The target is an ArsR family transcriptional regulator from a Candidatus Aenigmatarchaeota archaeon, possibly a single domain of it: MLWDDVSFVLGSPLAKKILIVINESKEPIAPVQISKLTKIQRTNVSKKLIPLVEKKLVICVNPESRKWRFYEITPKGREVLEKLNRMQ

The starting binder is a 125-residue nanobody: EVQLQASGGGFVQPGGSLRLSCAASGYISSSRTIGWFRQAPGKEREFVSAIFGSIEVFTYYADSVKGRFTISRDNSKNTVYLQMNSLRAEDTATYYCAPMSLASLLTRSTSYAYWGQGTQVTVSS

Backbone model:
């Protein structure tokens, strides 16, 4: 279960970068800001956010918004990153 | 609060190289964002480069130095380096290092409370 999520993130370089940048943000962060910091195209950021939300590694804090959506890391997402850091 | 000290400046001819060091006086997390800035006489302080991350390392450069400067971190020595190659007269400045937030990095802000002493880099024939 948690290791399935660790395997997913380890096997997806784009998802790993996105999760790390979200974790380092002090405030909820939008896909355009994630794109700027990771140098990943915005459309690919949006695509990778879908499984990250599905696995509950990040959460959209304003899901009903028709404008910019903002994301933050969850405790589960933080735990995944801690396990990845220990595997280095 | 951790204090950062820049060193390694000097005189060099155009086309030459220098490596600057940014040493911390205490423990600093490998995920902490560290930025290099510079200020030439009569000019405003400007962003040069930044580094953050541990699992993945992210680096950022001002357009004017991209391809010539390389930022790196040695966590065992608690030190960030700025390797400056192909130096030009316009790189002449006092160089500073300081901690940054990701918000400051997104805006390339130079508004920080704690600037240490800088190190002078002079590029002249």

The site is largely helical and includes hydrophobic target residues such as I20, V21, L37, L81 and L84, along with the charged K16, K17, E24 and K36. The nanobody, numbered sequentially like the target, meets it through CDR2, CDR3 and its framework residue Y60. All structures here are predictions, and every verdict on binding is computed from them rather than measured. Each round is compared with the baseline, the best design up to that point.

What does A103->R do in CDR3, where the alanine has no lasting contact with the target?

Result: The change is predicted to be beneficial and enters the baseline. R103 forms a salt bridge with target E27, while binder F58 loses touch with target I20. The long, positive side chain probably helps by reaching an acidic loop residue that alanine cannot.

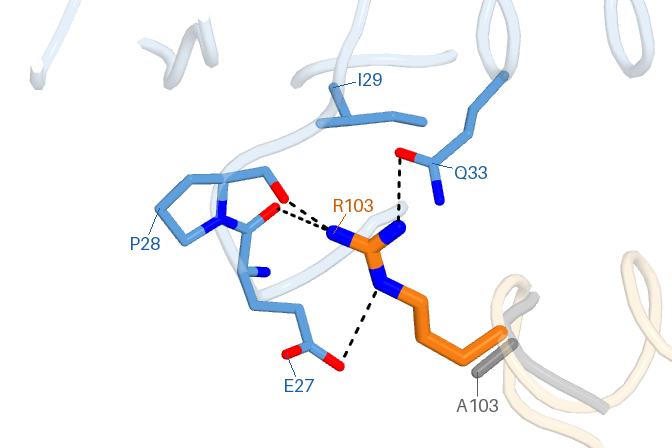
A103->R near target E27, P28, I29 and Q33, with the old side chain gray, the new one orange and the target's residues blue. Only one of the repeated predictions is pictured each time, with dashes for its possible hydrogen bonds; the discussion ignores those that don't recur across predictions.

How does S31->P + F58->Y + T59->Y + L102->E fare? S31 in CDR1 grazes target E24. In CDR2, F58 lies against target K17, V21 and T38, and the T59 backbone hydrogen-bonds to target K39. L102 in CDR3 rests on target E24, S25 and L37.

Result: This variant is expected to be a much weaker binder, and it cannot be placed reliably on the target. A glutamate beside target E24 could be repelled, though any of the changes may contribute.

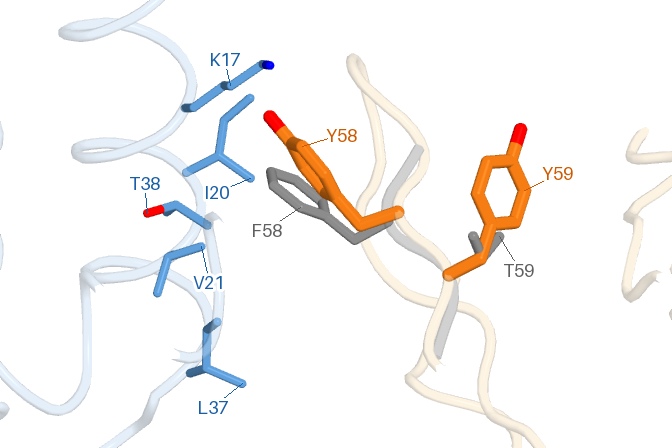
F58->Y + T59->Y laid onto the baseline pose, near target K17, I20, V21, L37 and T38.

What about S54->L in CDR2, where the serine only brushes target N85 and Q88?

Result: The predicted effect is neutral, and the baseline keeps its serine. L54 settles against target N85, and binder F58 regains target I20. A hydrophobic side chain seems to have little to gain at this polar edge.

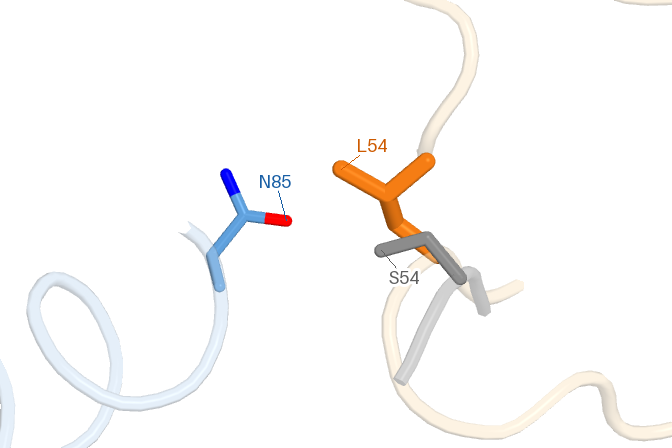
S54->L beside target N85.

What comes of S54->D + I55->L + L102->F + L106->F? Next to the lightly engaged S54, I55 touches target K16, I20, L81, N85 and Q88. In CDR3, L102 meets target E24, S25 and L37, and L106 meets target Q33, K36 and L37.

Result: The set is predicted to be strongly deleterious, with no trustworthy model of the complex. The aromatic rings might crowd target L37, but their effect cannot be separated from that of the CDR2 changes.

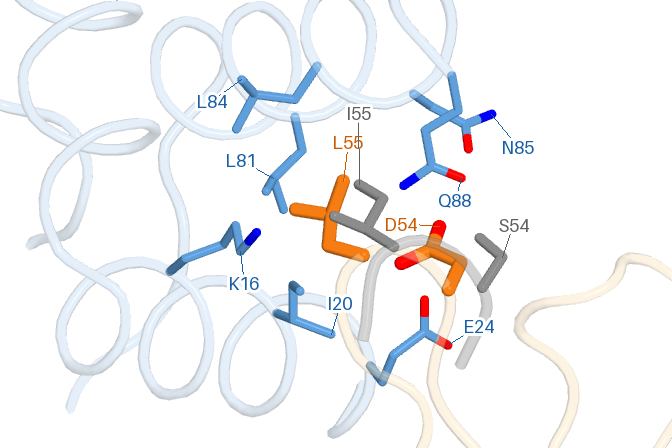
I55->L + S54->D overlaid on the baseline pose, with target I20, L81, L84, N85 and Q88.

How does the binder respond to I55->F + L102->R + R103->S + S109->G? I55 sits by target I20 and L81, L102 by target E24 and L37, and R103 pairs with target E27. S109 in CDR3 has no regular partner.

Result: A far weaker binder is expected, and its position is uncertain. Serine cannot keep the salt bridge, and two aliphatic contact residues are reshaped at once, so several causes are plausible.

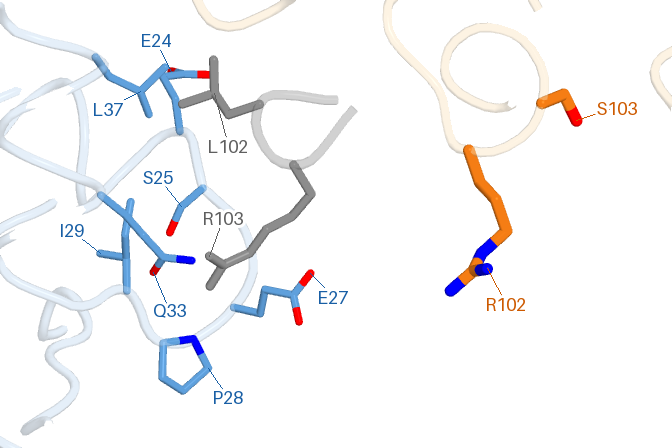
L102->R + R103->S laid onto the baseline pose, near target E24, S25, E27 and L37.

What is the effect of S111->D, at a CDR3 position with no steady hold on the target?

Result: The variant is expected to be a stronger binder and becomes the baseline. D111 makes no steady contact either. Elsewhere, binder F52 and F58 pick up target I20, and target S25 passes from binder L102 to R103. The benefit may be indirect, perhaps through loop shape, since no contact of the aspartate explains it.

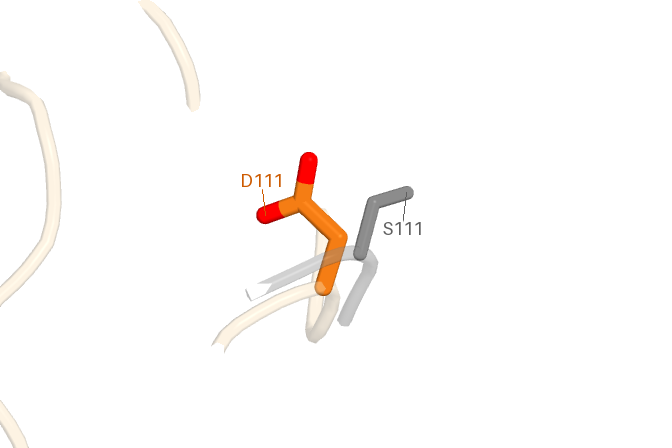
S111->D, with no target residue close enough to draw.

What does S54->D do alone, given the serine's faint contact with target N85 and Q88?

Result: It is predicted to be highly deleterious. D54 finds no stable partner, binder I55 loses a backbone hydrogen bond to target Q88, and binder E56 no longer nestles against target K16 and I20. A negative charge may be unwelcome near the C-terminal end of the target's helix, unsettling the neighboring CDR2 residues.

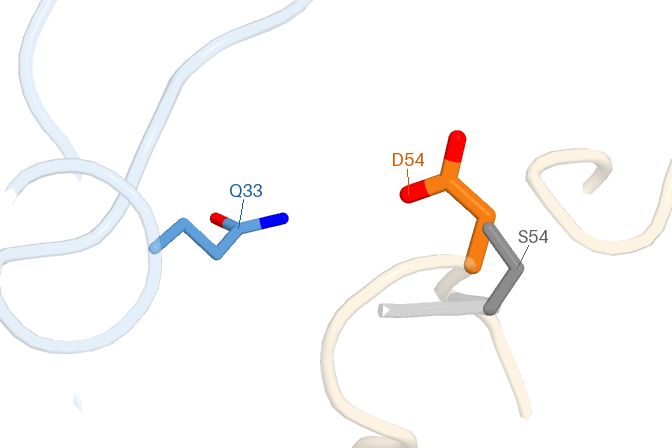
S54->D with the baseline binder laid onto the variant's pose, showing target Q33.

Where does S54->D + L102->I + R103->L + L106->H lead? S54 skims target N85 and Q88, and L102 touches target V21, E24 and L37. R103 contacts target S25 and pairs with target E27, while L106 covers target Q33, K36 and L37.

Result: The combination is expected to bind much more weakly, and no dependable pose emerges. S54->D alone could account for that, so little is learned about the CDR3 changes, although leucine cannot form the salt bridge.

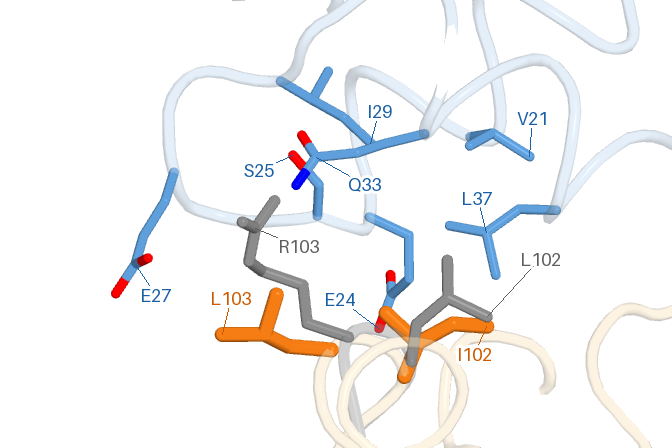
R103->L + L102->I superposed on the baseline pose, near target V21, E24, S25, E27 and L37.

How does F52->G + I55->L + T59->V + L102->D turn out? F52 in CDR2 leans on target I20 and E24, and I55 reaches target I20, L81, L84 and their neighbors. The T59 backbone bonds to target K39, and L102 touches target V21, E24 and L37.

Result: These changes are predicted to be severely deleterious, leaving the binding mode unresolved. Removing an aromatic ring and placing an acid near target E24 are both plausible costs, though neither is tested alone.

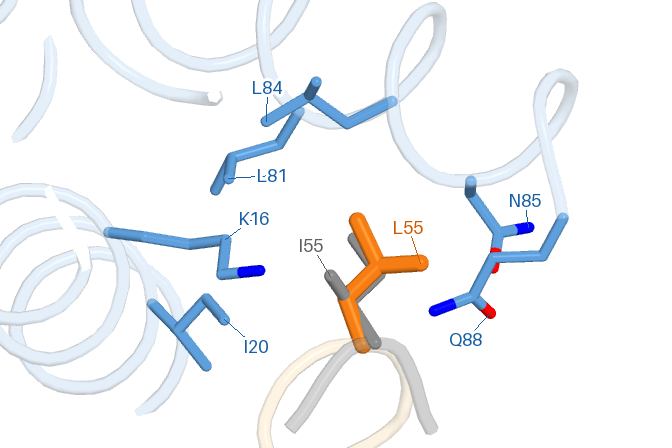
I55->L laid onto the baseline pose, among target K16, I20, L81, L84, N85 and Q88.

What follows from S31->N + T59->F + R108->G + Y112->S? S31 grazes target E24, the T59 backbone bonds to target K39, and R108 and Y112 in CDR3 have no consistent target contact.

Result: A stronger binder is expected, and all four changes join the baseline. N31 still only grazes target E24, and G108 and S112 remain unengaged. F59 keeps the bond to target K39, as a main-chain interaction can with a different side chain. Binder I55 loses its backbone bond to target Q88. The contacts do not explain the gain, and no single change can be credited.

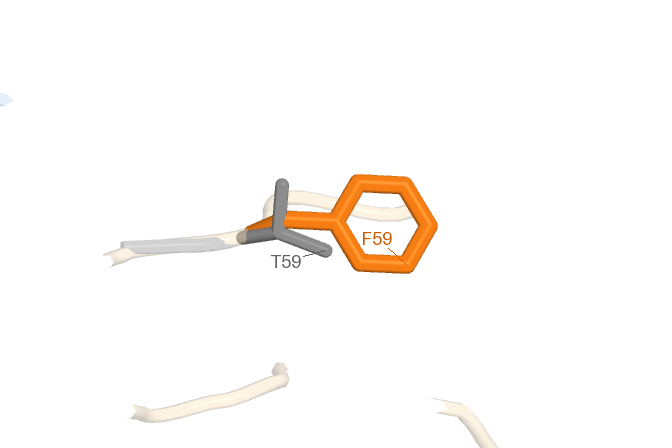
T59->F, with no target residue near enough to be shown.

What happens with I55->V + E56->P + F59->M + L102->Y? I55 touches target K16, I20, L81, L84 and N85. Its neighbor E56 lies along target K16, K17 and I20, with a salt bridge to K16. The F59 backbone holds target K39, and L102 contacts target E24 and L37.

Result: The prediction is for a much weaker binder, with no clear placement on the target. Proline removes the salt bridge and restricts the CDR2 backbone, which may matter alongside the altered hydrophobic contacts.

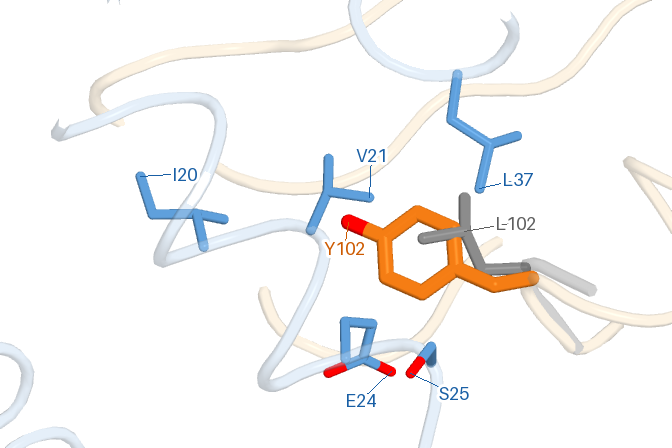
L102->Y overlaid on the baseline pose, near target I20, V21, E24, S25 and L37.

What does I55->L + F58->P + L102->P + L106->D bring? I55 rests by target I20, L81 and L84, F58 spans target K17, I20, V21 and T38, and L102 and L106 both touch target L37.

Result: Together they are predicted to be very deleterious, and the complex cannot be modelled with confidence. Prolines may distort both loops, and aspartate is a poor partner for target L37, but the individual effects are unknown.

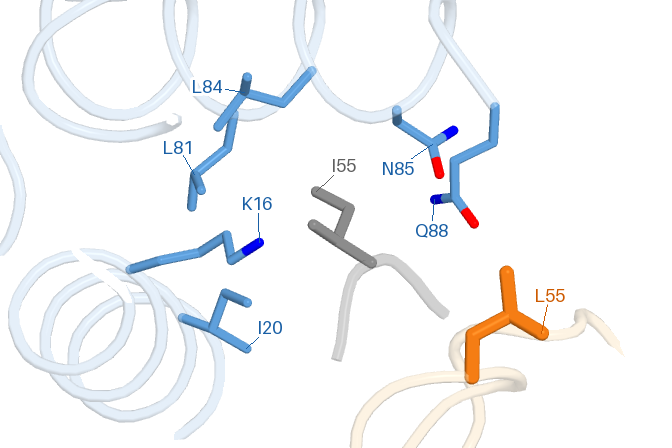
I55->L placed on the baseline pose, with target K16, I20, L81, L84 and N85.

How does S54->K + E56->M + F59->W + R103->N compare? In this baseline S54 hydrogen-bonds to target N85, and the F59 backbone to target K39. E56 and R103 form salt bridges with target K16 and E27, respectively.

Result: This design is expected to be a far weaker binder. K54 touches target N85 without the hydrogen bond, and M56 stays against target K16, K17 and I20 without the salt bridge. W59 only brushes target K39, as N103 does target S25, K26 and E27. Binder I55 also loses target K16, and binder F58 loses target T38. The combined loss of polar interactions is the likely cause.

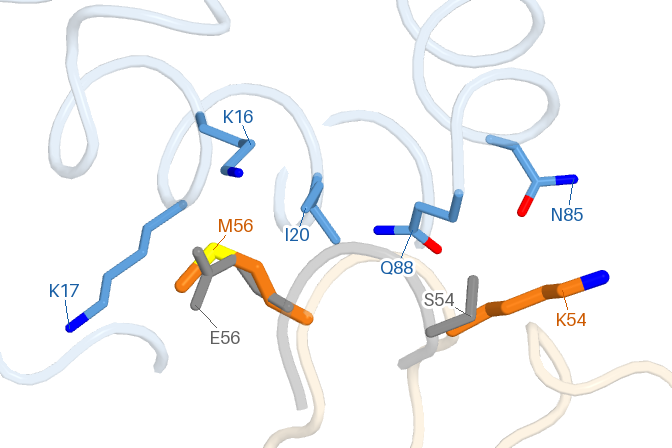
E56->M + S54->K near target K16, K17, I20, N85 and Q88.

What does I55->K do, where the isoleucine sits among target K16, I20, L81, L84 and N85?

Result: The change is predicted to be strongly deleterious. K55 leaves the hydrophobic patch, touching target Q88 and hydrogen-bonding to the backbone of target N85 and Q88. Binder S54 loses its bond to target N85, and binder F58 loses target T38. The new polar bonds apparently cannot repay the lost hydrophobic packing.

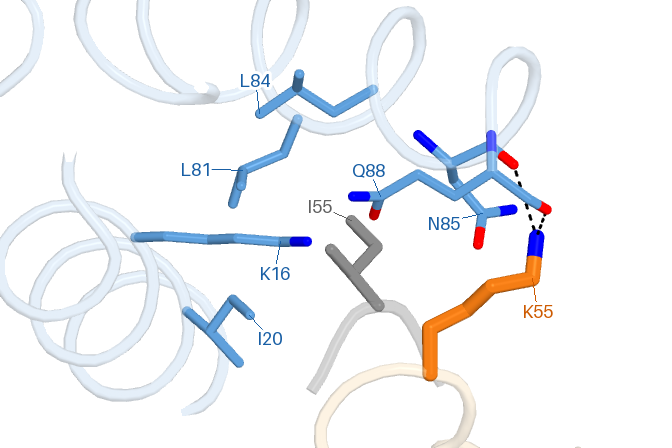
I55->K with target K16, I20, L81, L84, N85 and Q88.

What about L105->G in CDR3, where the leucine touches only target L37?

Result: A much weaker binder is expected, without a reliable pose. Glycine removes the leucine-to-leucine contact and makes the backbone more flexible, so L105 may both cover target L37 and hold CDR3 in shape.

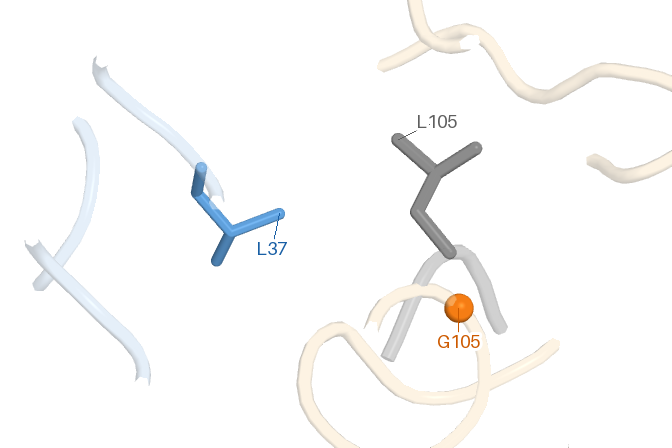
L105->G beside target L37.

How does I55->V fare alone, given the isoleucine's contacts with target K16, I20, L81, L84 and N85?

Result: It is predicted to be deleterious, though less so than lysine. V55 keeps target K16, I20 and N85 and adds Q88, but loses L81 and L84. Valine is one carbon shorter and probably cannot reach across the whole hydrophobic patch.

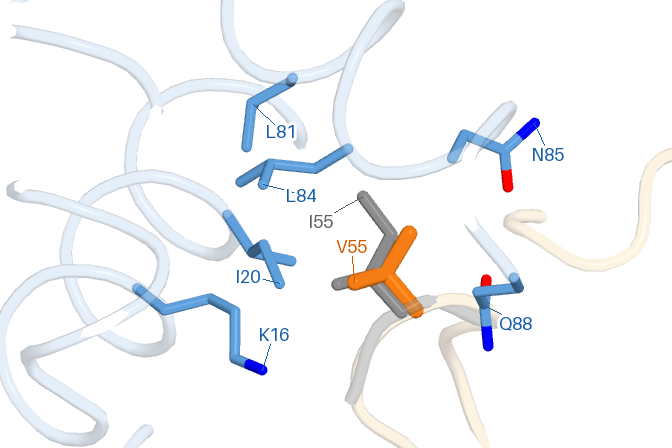
I55->V among target K16, I20, L81, L84, N85 and Q88.

What is the effect of S54->P, where the serine hydrogen-bonds to target N85?

Result: The variant is expected to be a weaker binder. P54 trades that bond for a backbone hydrogen bond to target Q88. Binder I55 loses target K16, and binder E56 loses its close fit against target K16 and I20. Proline's rigid ring probably shifts the tip of CDR2.

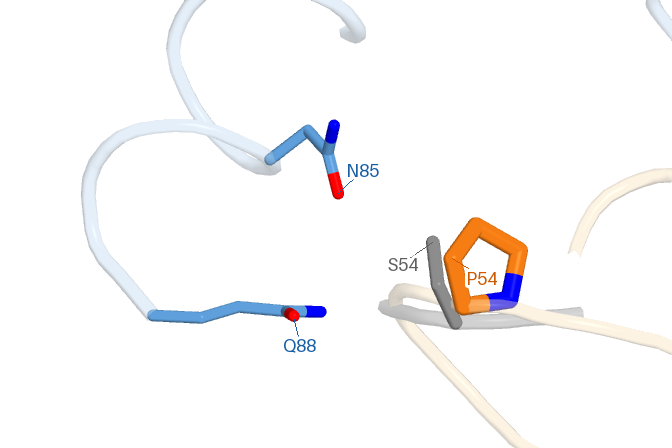
S54->P beside target N85 and Q88.

The best design overall is the baseline from round 10, carrying S31->N + T59->F + A103->R + R108->G + S111->D + Y112->S. It is expected to be a much stronger binder than the starting nanobody, although its predicted interface is only moderately confident.

Its sequence is: EVQLQASGGGFVQPGGSLRLSCAASGYISSNRTIGWFRQAPGKEREFVSAIFGSIEVFFYYADSVKGRFTISRDNSKNTVYLQMNSLRAEDTATYYCAPMSLRSLLTGSTDSAYWGQGTQVTVSS

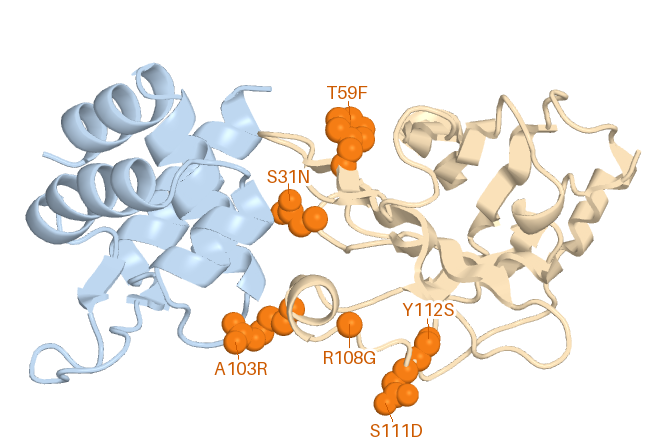
The whole final complex, with the target pale blue, the binder pale orange and the side chains that differ from the start as orange spheres.

What does this target want from a binder? The predictions favor hydrophobic contact in both loops, edged by complementary charges. The clearest evidence is for isoleucine at binder position 55, reaching target I20, L81 and L84, leucine at 105 against target L37, and arginine at 103 opposite target E27. Serine suits position 54 beside target N85, with leucine tolerated in an earlier baseline. Aspartate at 111 is favored despite having no steady contact.

The modelled interface also relies on aromatic F52 and F58 around target I20, acidic E56 opposite target K16, and Y60, L102 and L106 around target L37, while position 59 bonds to target K39 through its backbone. None of these is changed alone, so their side-chain preferences are less certain. The predictions argue against shortening or charging position 55, putting aspartate or proline at 54, stripping the side chain from 105, or replacing several interface side chains at once.